The target is the small FeS subunit of nicotinate dehydrogenase: MNKKIKFNLNGEETTLEVNPLRRLLDLLREDLKLISPKEGCGQGECGACSVILNGNLVNSCCIPVGNIEGAKVITIEGLIGTKEFNILKESFDEAGAVQCGFCTPGMIIASYALLTKNSKPNEDEIRSALSGNLCRCTGYDKIIDAVKIAVKKGENIW

The starting design is a 73-residue minibinder: PSIREELYAAFRRNISRIVNSPHSIPMSLRIARMLYEQFYLMAQKYFNERETREIKRFLERHYNRAVREIRAQ

The predicted pose of the binder on its target:
């Protein structure tokens, strides 16, 4: 039942024997102790579990671990200390977009995924990229403002 | 249990969860499609072509049923 799964996690080669039907969210939180992706709805509606898989924002609660074989997975933990993360953190603070710690990691990683692909998004592009992430504490307007600030602060980095 | 039997059980659990807790029809349909695609990709990784076709028919049957049930809400 368990299979050897080999993938790149936050820049490091990782090999585990695990049931390939285990959710990526559970692997990250429970087996690997990476707790930035959260379980909100468990159904892909809220985006609290968002991570980056092969450069794409995905809902880790909906990804079977068997599908990450040979892939690259990035969580918030893998972005700590980077210029991109520092800019996003500062920009979210400046915009007043940081409320509870529950939805903020998902919003930051969604913003990171957007800006690494589109360094100068218009407001519609920002709204579209964040549409898979629900925030019950903060309004989208403040998060959109944070992304706009991050574009300006990171003009030479995105 | 075999990986195929567990795949079937896992798909049924996840797709049933979406159907039984729908709040937005467009969102539930998006999630159901994502689940179908993820399980089909997994089938392609772990099974030969003939078995993958058999698994695909199972996934399609339960996916199509879920879509009908979501839309009937």
């Amino acid at each position: 039942m368990n299979k050897k799964i080999k993938f790149n996690l936050n820049g490091e080669e990782t090999t585990l024997e695990v049931n390939p039907l285990r959710r990526l969210l559970d692997l990250l939180r429970e087996d690997l102790k990476l707790i930035s992706p959260k379980e909100g709805c468990g159904q892909g509606e809220c985006g609290a579990c968002s991570v980056i898989l092969n450069g794409n924002l995905v809902n880790s609660c909906c990804i079977p671990v068997g599908n990450i074989e040979g892939a690259k997975v990035i969580t918030i933990e893998g972005l700590i200390g980077t210029k991109e993360f520092n800019i996003l953190k500062e920009s979210f603070d400046e915009a007043g977009a940081v409320q509870c710690g529950f939805c903020t990691p998902g919003m930051i990683i969604a913003s990171y995924a957007l800006l690494t692909k589109n360094s100068k998004p218009n407001e519609d592009e920002i709204r579209s990229a964040l549409s898979g992430n629900l925030c019950r504490c903060t309004g989208y307007d403040k998060i959109i403002d944070a992304v706009k600030i991050a574009v300006k602060k990171g003009e030479n980095i995105w | 249990p075999s990986i195929r039997e567990e795949l079937y059980a896992a798909f049924r659990r996840n797709i049933s969860r979406i159907v039984n807790s729908p709040h937005s029809i467009p969102m539930s349909l998006r999630i159901a499609r994502m689940l179908y695609e993820q399980f089909y990709l997994m089938a392609q990784k772990y099974f030969n072509e003939r078995e993958t076709r058999e698994i695909k028919r199972f996934l399609e049957r339960h996916y199509n049923r879920a879509v009908r049930e979501i839309r009937a809400q």

Two binder helices lie across the site. They cover a largely hydrophobic target patch at P20, L21 and P64, bordered by K3, N19, G66 and N67, and reach past C62 to the target's Q43–E45 loop. All structures and binding outcomes here are predictions, with no experimental measurements behind them. Each candidate is made from the parent sequence, the best design so far.

## Y46Q

Binder Y46 rests against target K3, P20 and G66. Does Y46Q strengthen binding?

No, predicted binding gets weaker, and the binder cannot be placed reliably. Glutamine probably lacks the broad surface that the ring offers this patch.

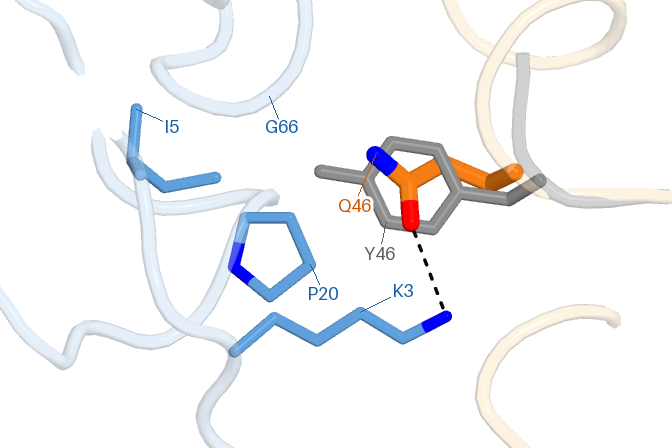
Y46Q beside target K3, P20 and G66, with the old side chain gray, the new one orange and target residues blue. Each close-up shows one of several predicted models, with close polar atoms joined by dashes; only those that persist from model to model count as bonds in the text.

## I31L

Binder I31 touches target Q43, G44 and E45. Up, down or flat: where does I31L take binding?

Up, by prediction, and I31L is carried forward. The binder shifts: L31 meets target N59 and C62, and binder H23 and M27 reach target C46, though some earlier contacts disappear. Moving the side chain's branch outward may allow a better seating.

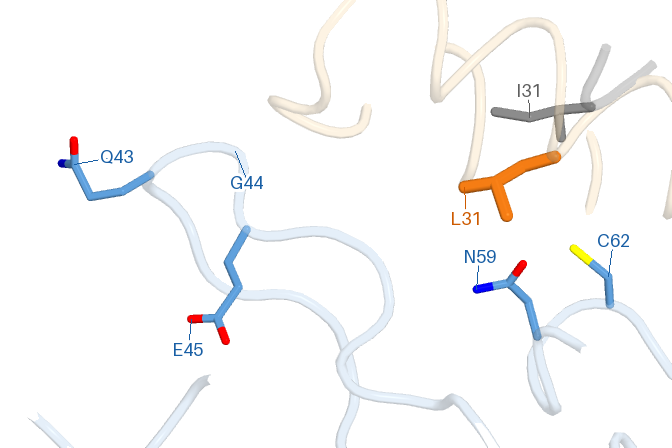
I31L with target Q43, G44, E45, N59 and C62.

## L41S and K45R

Binder L41 leans on target N67, and binder K45 hydrogen-bonds to the target's G66 backbone. What would you expect from L41S with K45R?

Expect much weaker binding, with no dependable pose. Serine offers less packing and favors helices less, and arginine may fit differently, but their effects cannot be separated.

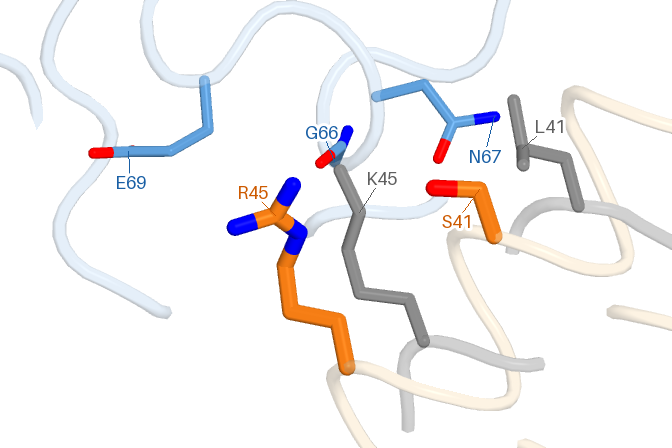
L41S and K45R near target G66, N67 and E69.

## Q38T and M42Y

Binder Q38 touches target I63 and P64 and hydrogen-bonds to N67; binder M42 covers target P20, L21, P64 and G66. How do Q38T and M42Y affect the thermodynamic favorability of binding?

It drops sharply in the prediction, leaving the pose uncertain. Threonine may fall short of target N67, or tyrosine may bury a hydroxyl without a partner.

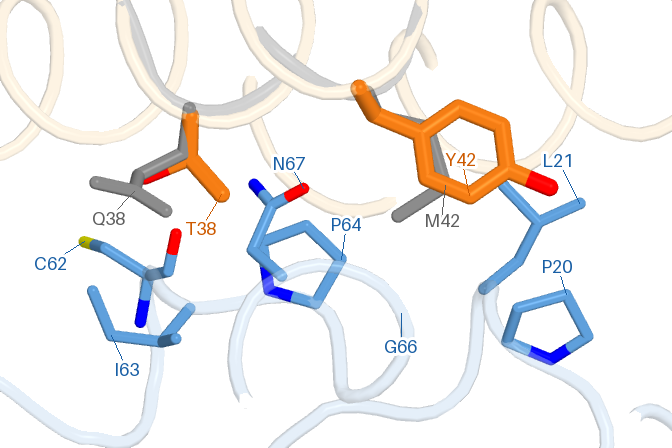
Q38T and M42Y laid onto the parent's pose, near target P20, L21, I63, P64 and N67.

## E6N

Binder E6 only grazes target M1, N19 and L21. Is E6N worth making?

Probably not; binding is predicted to fall steeply. No convincing pose emerges, and such light contacts do not explain so large a loss.

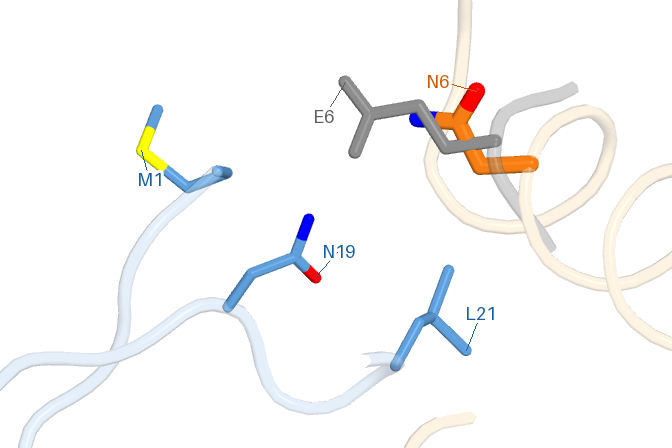
E6N beside target M1, N19 and L21.

## F39V

Binder F39 makes only faint contact with target L21. Does F39V tighten binding?

No, computed binding is far weaker, and the binder's placement is unclear. The contact hardly accounts for this; perhaps the ring supports the binder's own fold.

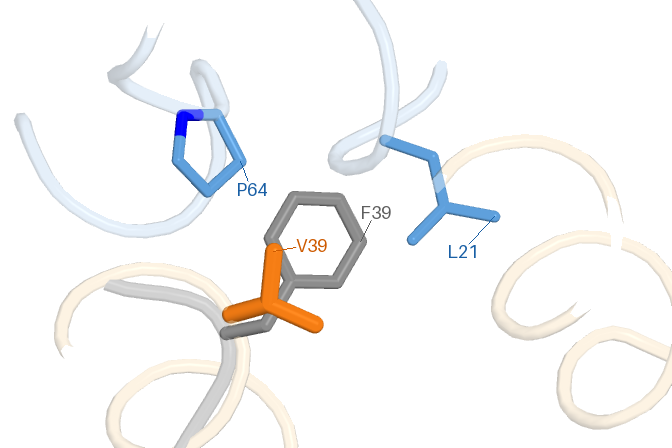
F39V near target L21 and P64.

## L41P

Binder L41, in the second helix, sits against target N67. Does L41P send binding up, down or flat?

Far down, the prediction says, with no trustworthy pose. Proline lacks the backbone hydrogen a helix needs and probably distorts this one.

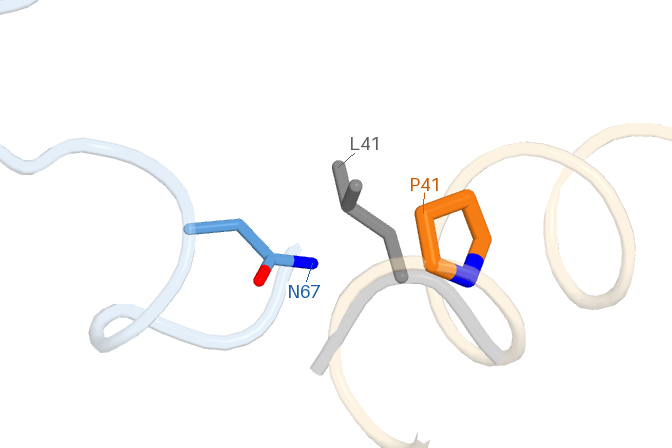
L41P overlaid on the parent's pose beside target N67.

## H23K

Binder H23, in a loop, lies against target C46. What should we expect of H23K?

Expect weaker binding. The modelled complex is uncertain, but a flexible, charged lysine may replace the compact ring poorly.

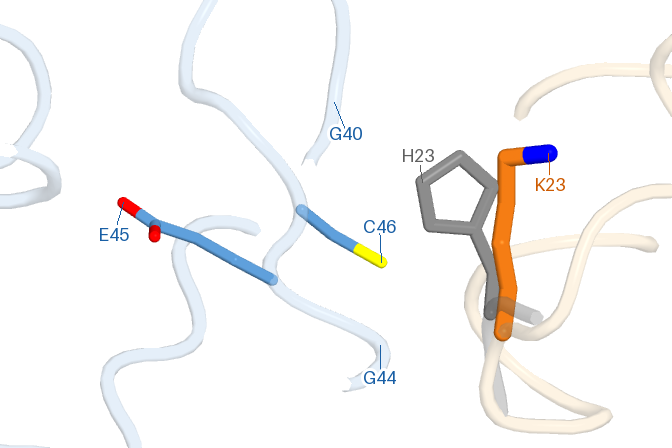
H23K laid onto the parent's pose, with target G40, G44, E45 and C46.

## Q38N

Binder Q38 hydrogen-bonds to target N67 and contacts I63 and P64. What does Q38N do to the favorability of binding?

It is predicted to go down, and no pose is well supported. Asparagine keeps the amide but is one carbon shorter, suggesting that reach matters.

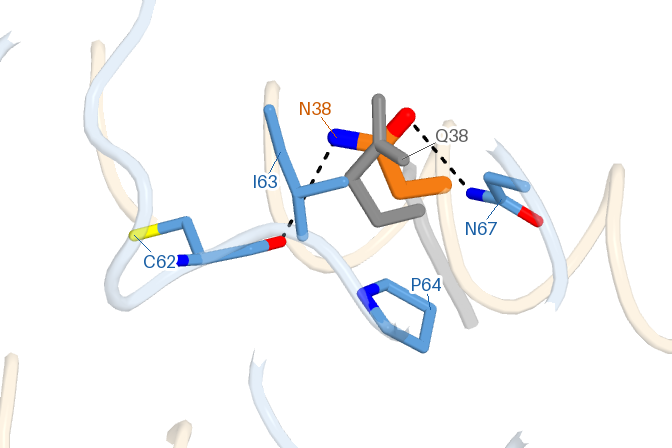
Q38N with target C62, I63, P64 and N67.

## A10I and R17D

Binder A10 brushes target L21, while binder R17 sits near another positive charge, target R23. Are A10I and R17D worth trying together?

Probably not; predicted binding falls a long way, without a reliable pose. Relieving repulsion sounds attractive, but isoleucine may crowd its neighbors, or aspartate may destabilize the first helix.

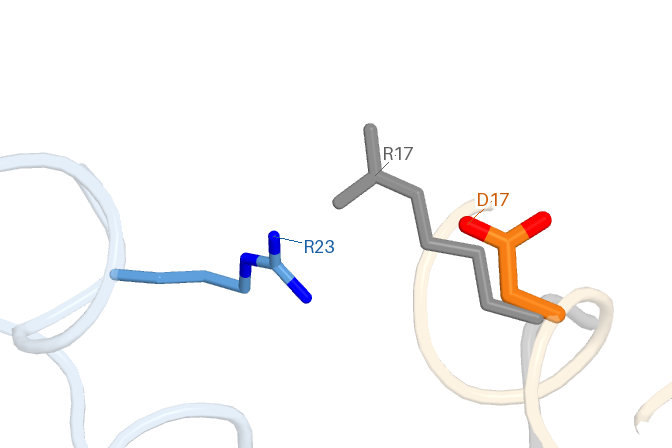
R17D overlaid on the parent's pose beside target R23.

## L31W and M42F

Binder L31 contacts target N59 and C62, and binder M42 lies over target P20, L21, P64 and G66. Do L31W and M42F strengthen binding?

Yes, predicted binding is far stronger, and both mutations join the parent sequence. W31 meets target C41, C46 and N59, hydrogen-bonding to the last. F42 keeps methionine's contacts and adds target N67. Binder S21 and R30 gain hydrogen bonds to the target's C41 backbone and S131, respectively. The rings probably fill the site better, though neither can be credited alone.

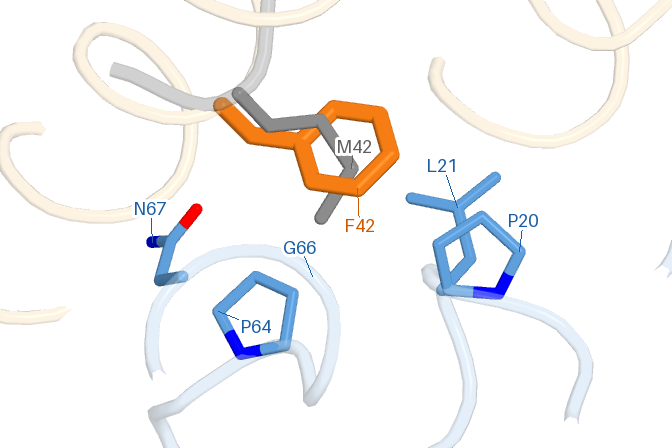
M42F among target P20, L21, P64, G66 and N67.

## I3F

Binder I3, early in the first helix, now touches target M1. Up, down or flat for I3F?

Up, as computed, so I3F is kept. F3 retains target M1 and adds P20 and L21, probably burying more of the hydrophobic patch.

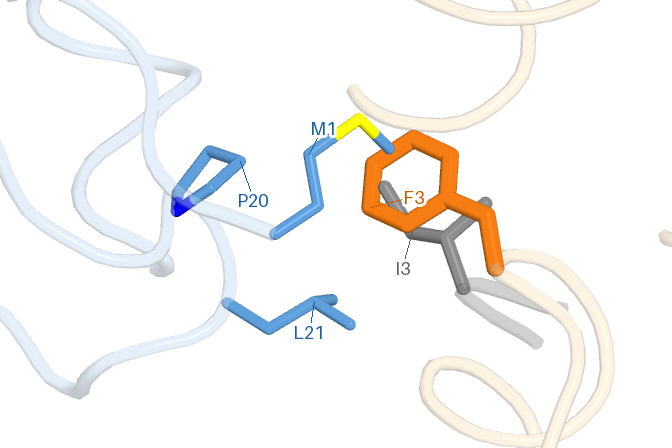
I3F with target M1, P20 and L21.

## Y46D

Binder Y46 still lies on target K3, P20 and G66. What would you expect if we made Y46D?

Weaker binding is the prediction. D46 forms a salt bridge with target K3 but gives up the ring's packing. An exposed charge pair apparently cannot repay that loss.

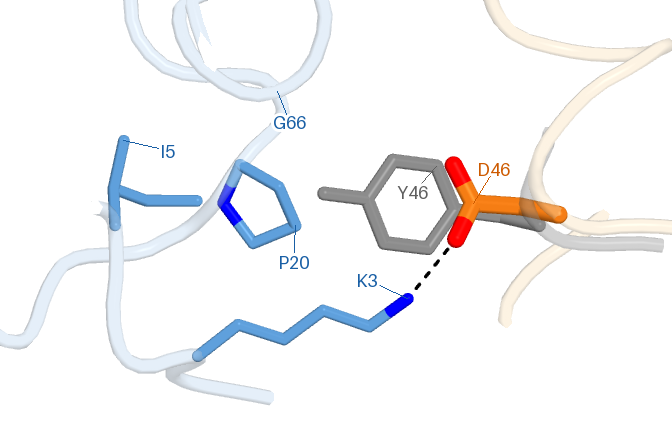
Y46D beside target K3, I5, P20 and G66.

## L35Q

Binder L35 rests on target C62. How does the favorability of binding respond to L35Q?

It goes down in the model. Q35 still touches target C62 and hydrogen-bonds to its backbone, and binder W31 gains a hydrogen bond too, but binder H23, M27 and M34 lose packing. The new bonds may not cover that loss and the cost of stripping water from an amide.

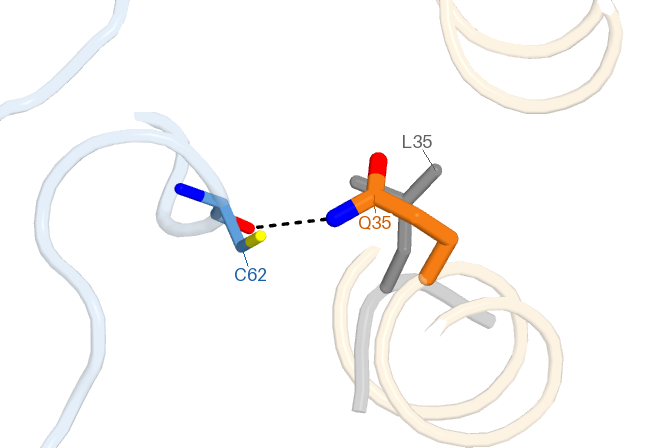
L35Q next to target C62.

## N14Q

Binder N14 scarcely reaches target R23. Is N14Q worthwhile?

Not for binding; little change is expected, and the parent sequence stands. Q14 settles against target R23, while binder R30 loses its hydrogen bond to target S131, so the changes may cancel.

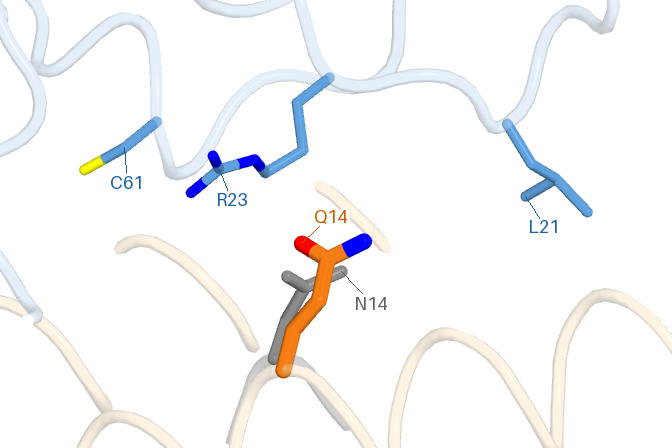
N14Q near target L21, R23 and C61.

## L7A and F42Y

Binder L7 contacts target L21, and binder F42 spans target P20, L21, P64, G66 and N67. Do L7A and F42Y improve binding?

No, modelled binding gets much weaker. A7 still touches target L21, but binder F3 no longer does. Y42 loses target G66 and N67, and binder E6 and K45 lose their hydrogen bonds. Alanine may leave a gap, or the hydroxyl may displace the ring.

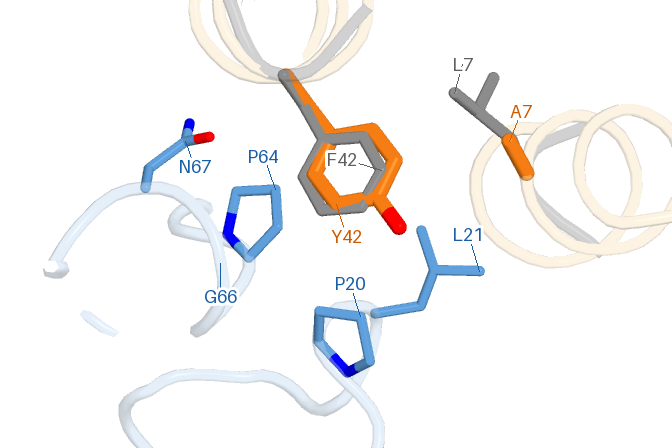
L7A and F42Y with target P20, L21, P64, G66 and N67.

## E6Y and L7M

In the current parent sequence, E6 hydrogen-bonds to target N19, and L7 leans on target L21. Up, down or flat with E6Y and L7M?

Down, by prediction. M7 keeps the contact with target L21, but Y6 only skims that residue and makes no bond to N19. The lost bond is a plausible cause, though methionine may contribute.

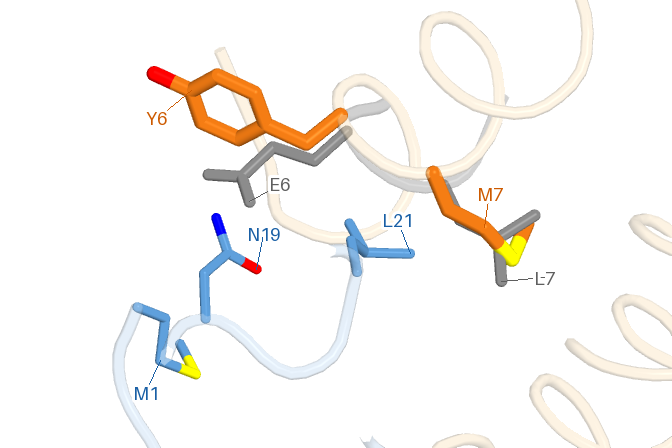
E6Y and L7M near target M1, N19 and L21.

## What the target wants

The best design carries I3F, I31W (by way of leucine) and M42F, and is predicted to bind far better than the start, with a confidently modelled interface: PSFREELYAAFRRNISRIVNSPHSIPMSLRWARMLYEQFYLFAQKYFNERETREIKRFLERHYNRAVREIRAQ

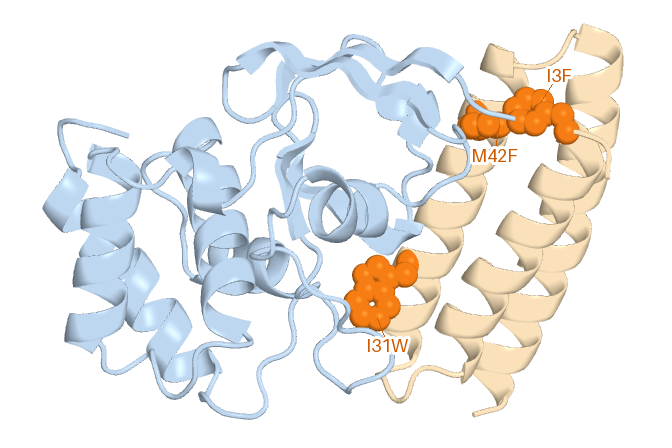
The final complex, with the target pale blue, the binder pale orange and side chains that differ from the start as orange spheres.

The predictions favor aromatic cover around target P20, L21 and P64, supplied by binder F3, F39, F42 and Y46, with L7 alongside. Toward target C46, N59 and C62, they favor binder tryptophan at 31, leucine at 35 and histidine at 23. The evidence for W31 and F42 comes from the pair together.

The favored polar side chains have the reach to meet their partners: binder Q38 to target N67, binder E6 to target N19, and binder K45 to the target's G66 backbone.

The predictions argue against proline at binder position 41, shortening Q38 or F39, and trading packing for a salt bridge or hydrogen bond at 46 or 35. Tyrosine at 42 also deserves caution: both candidates carrying it fare far worse, though each has a second mutation.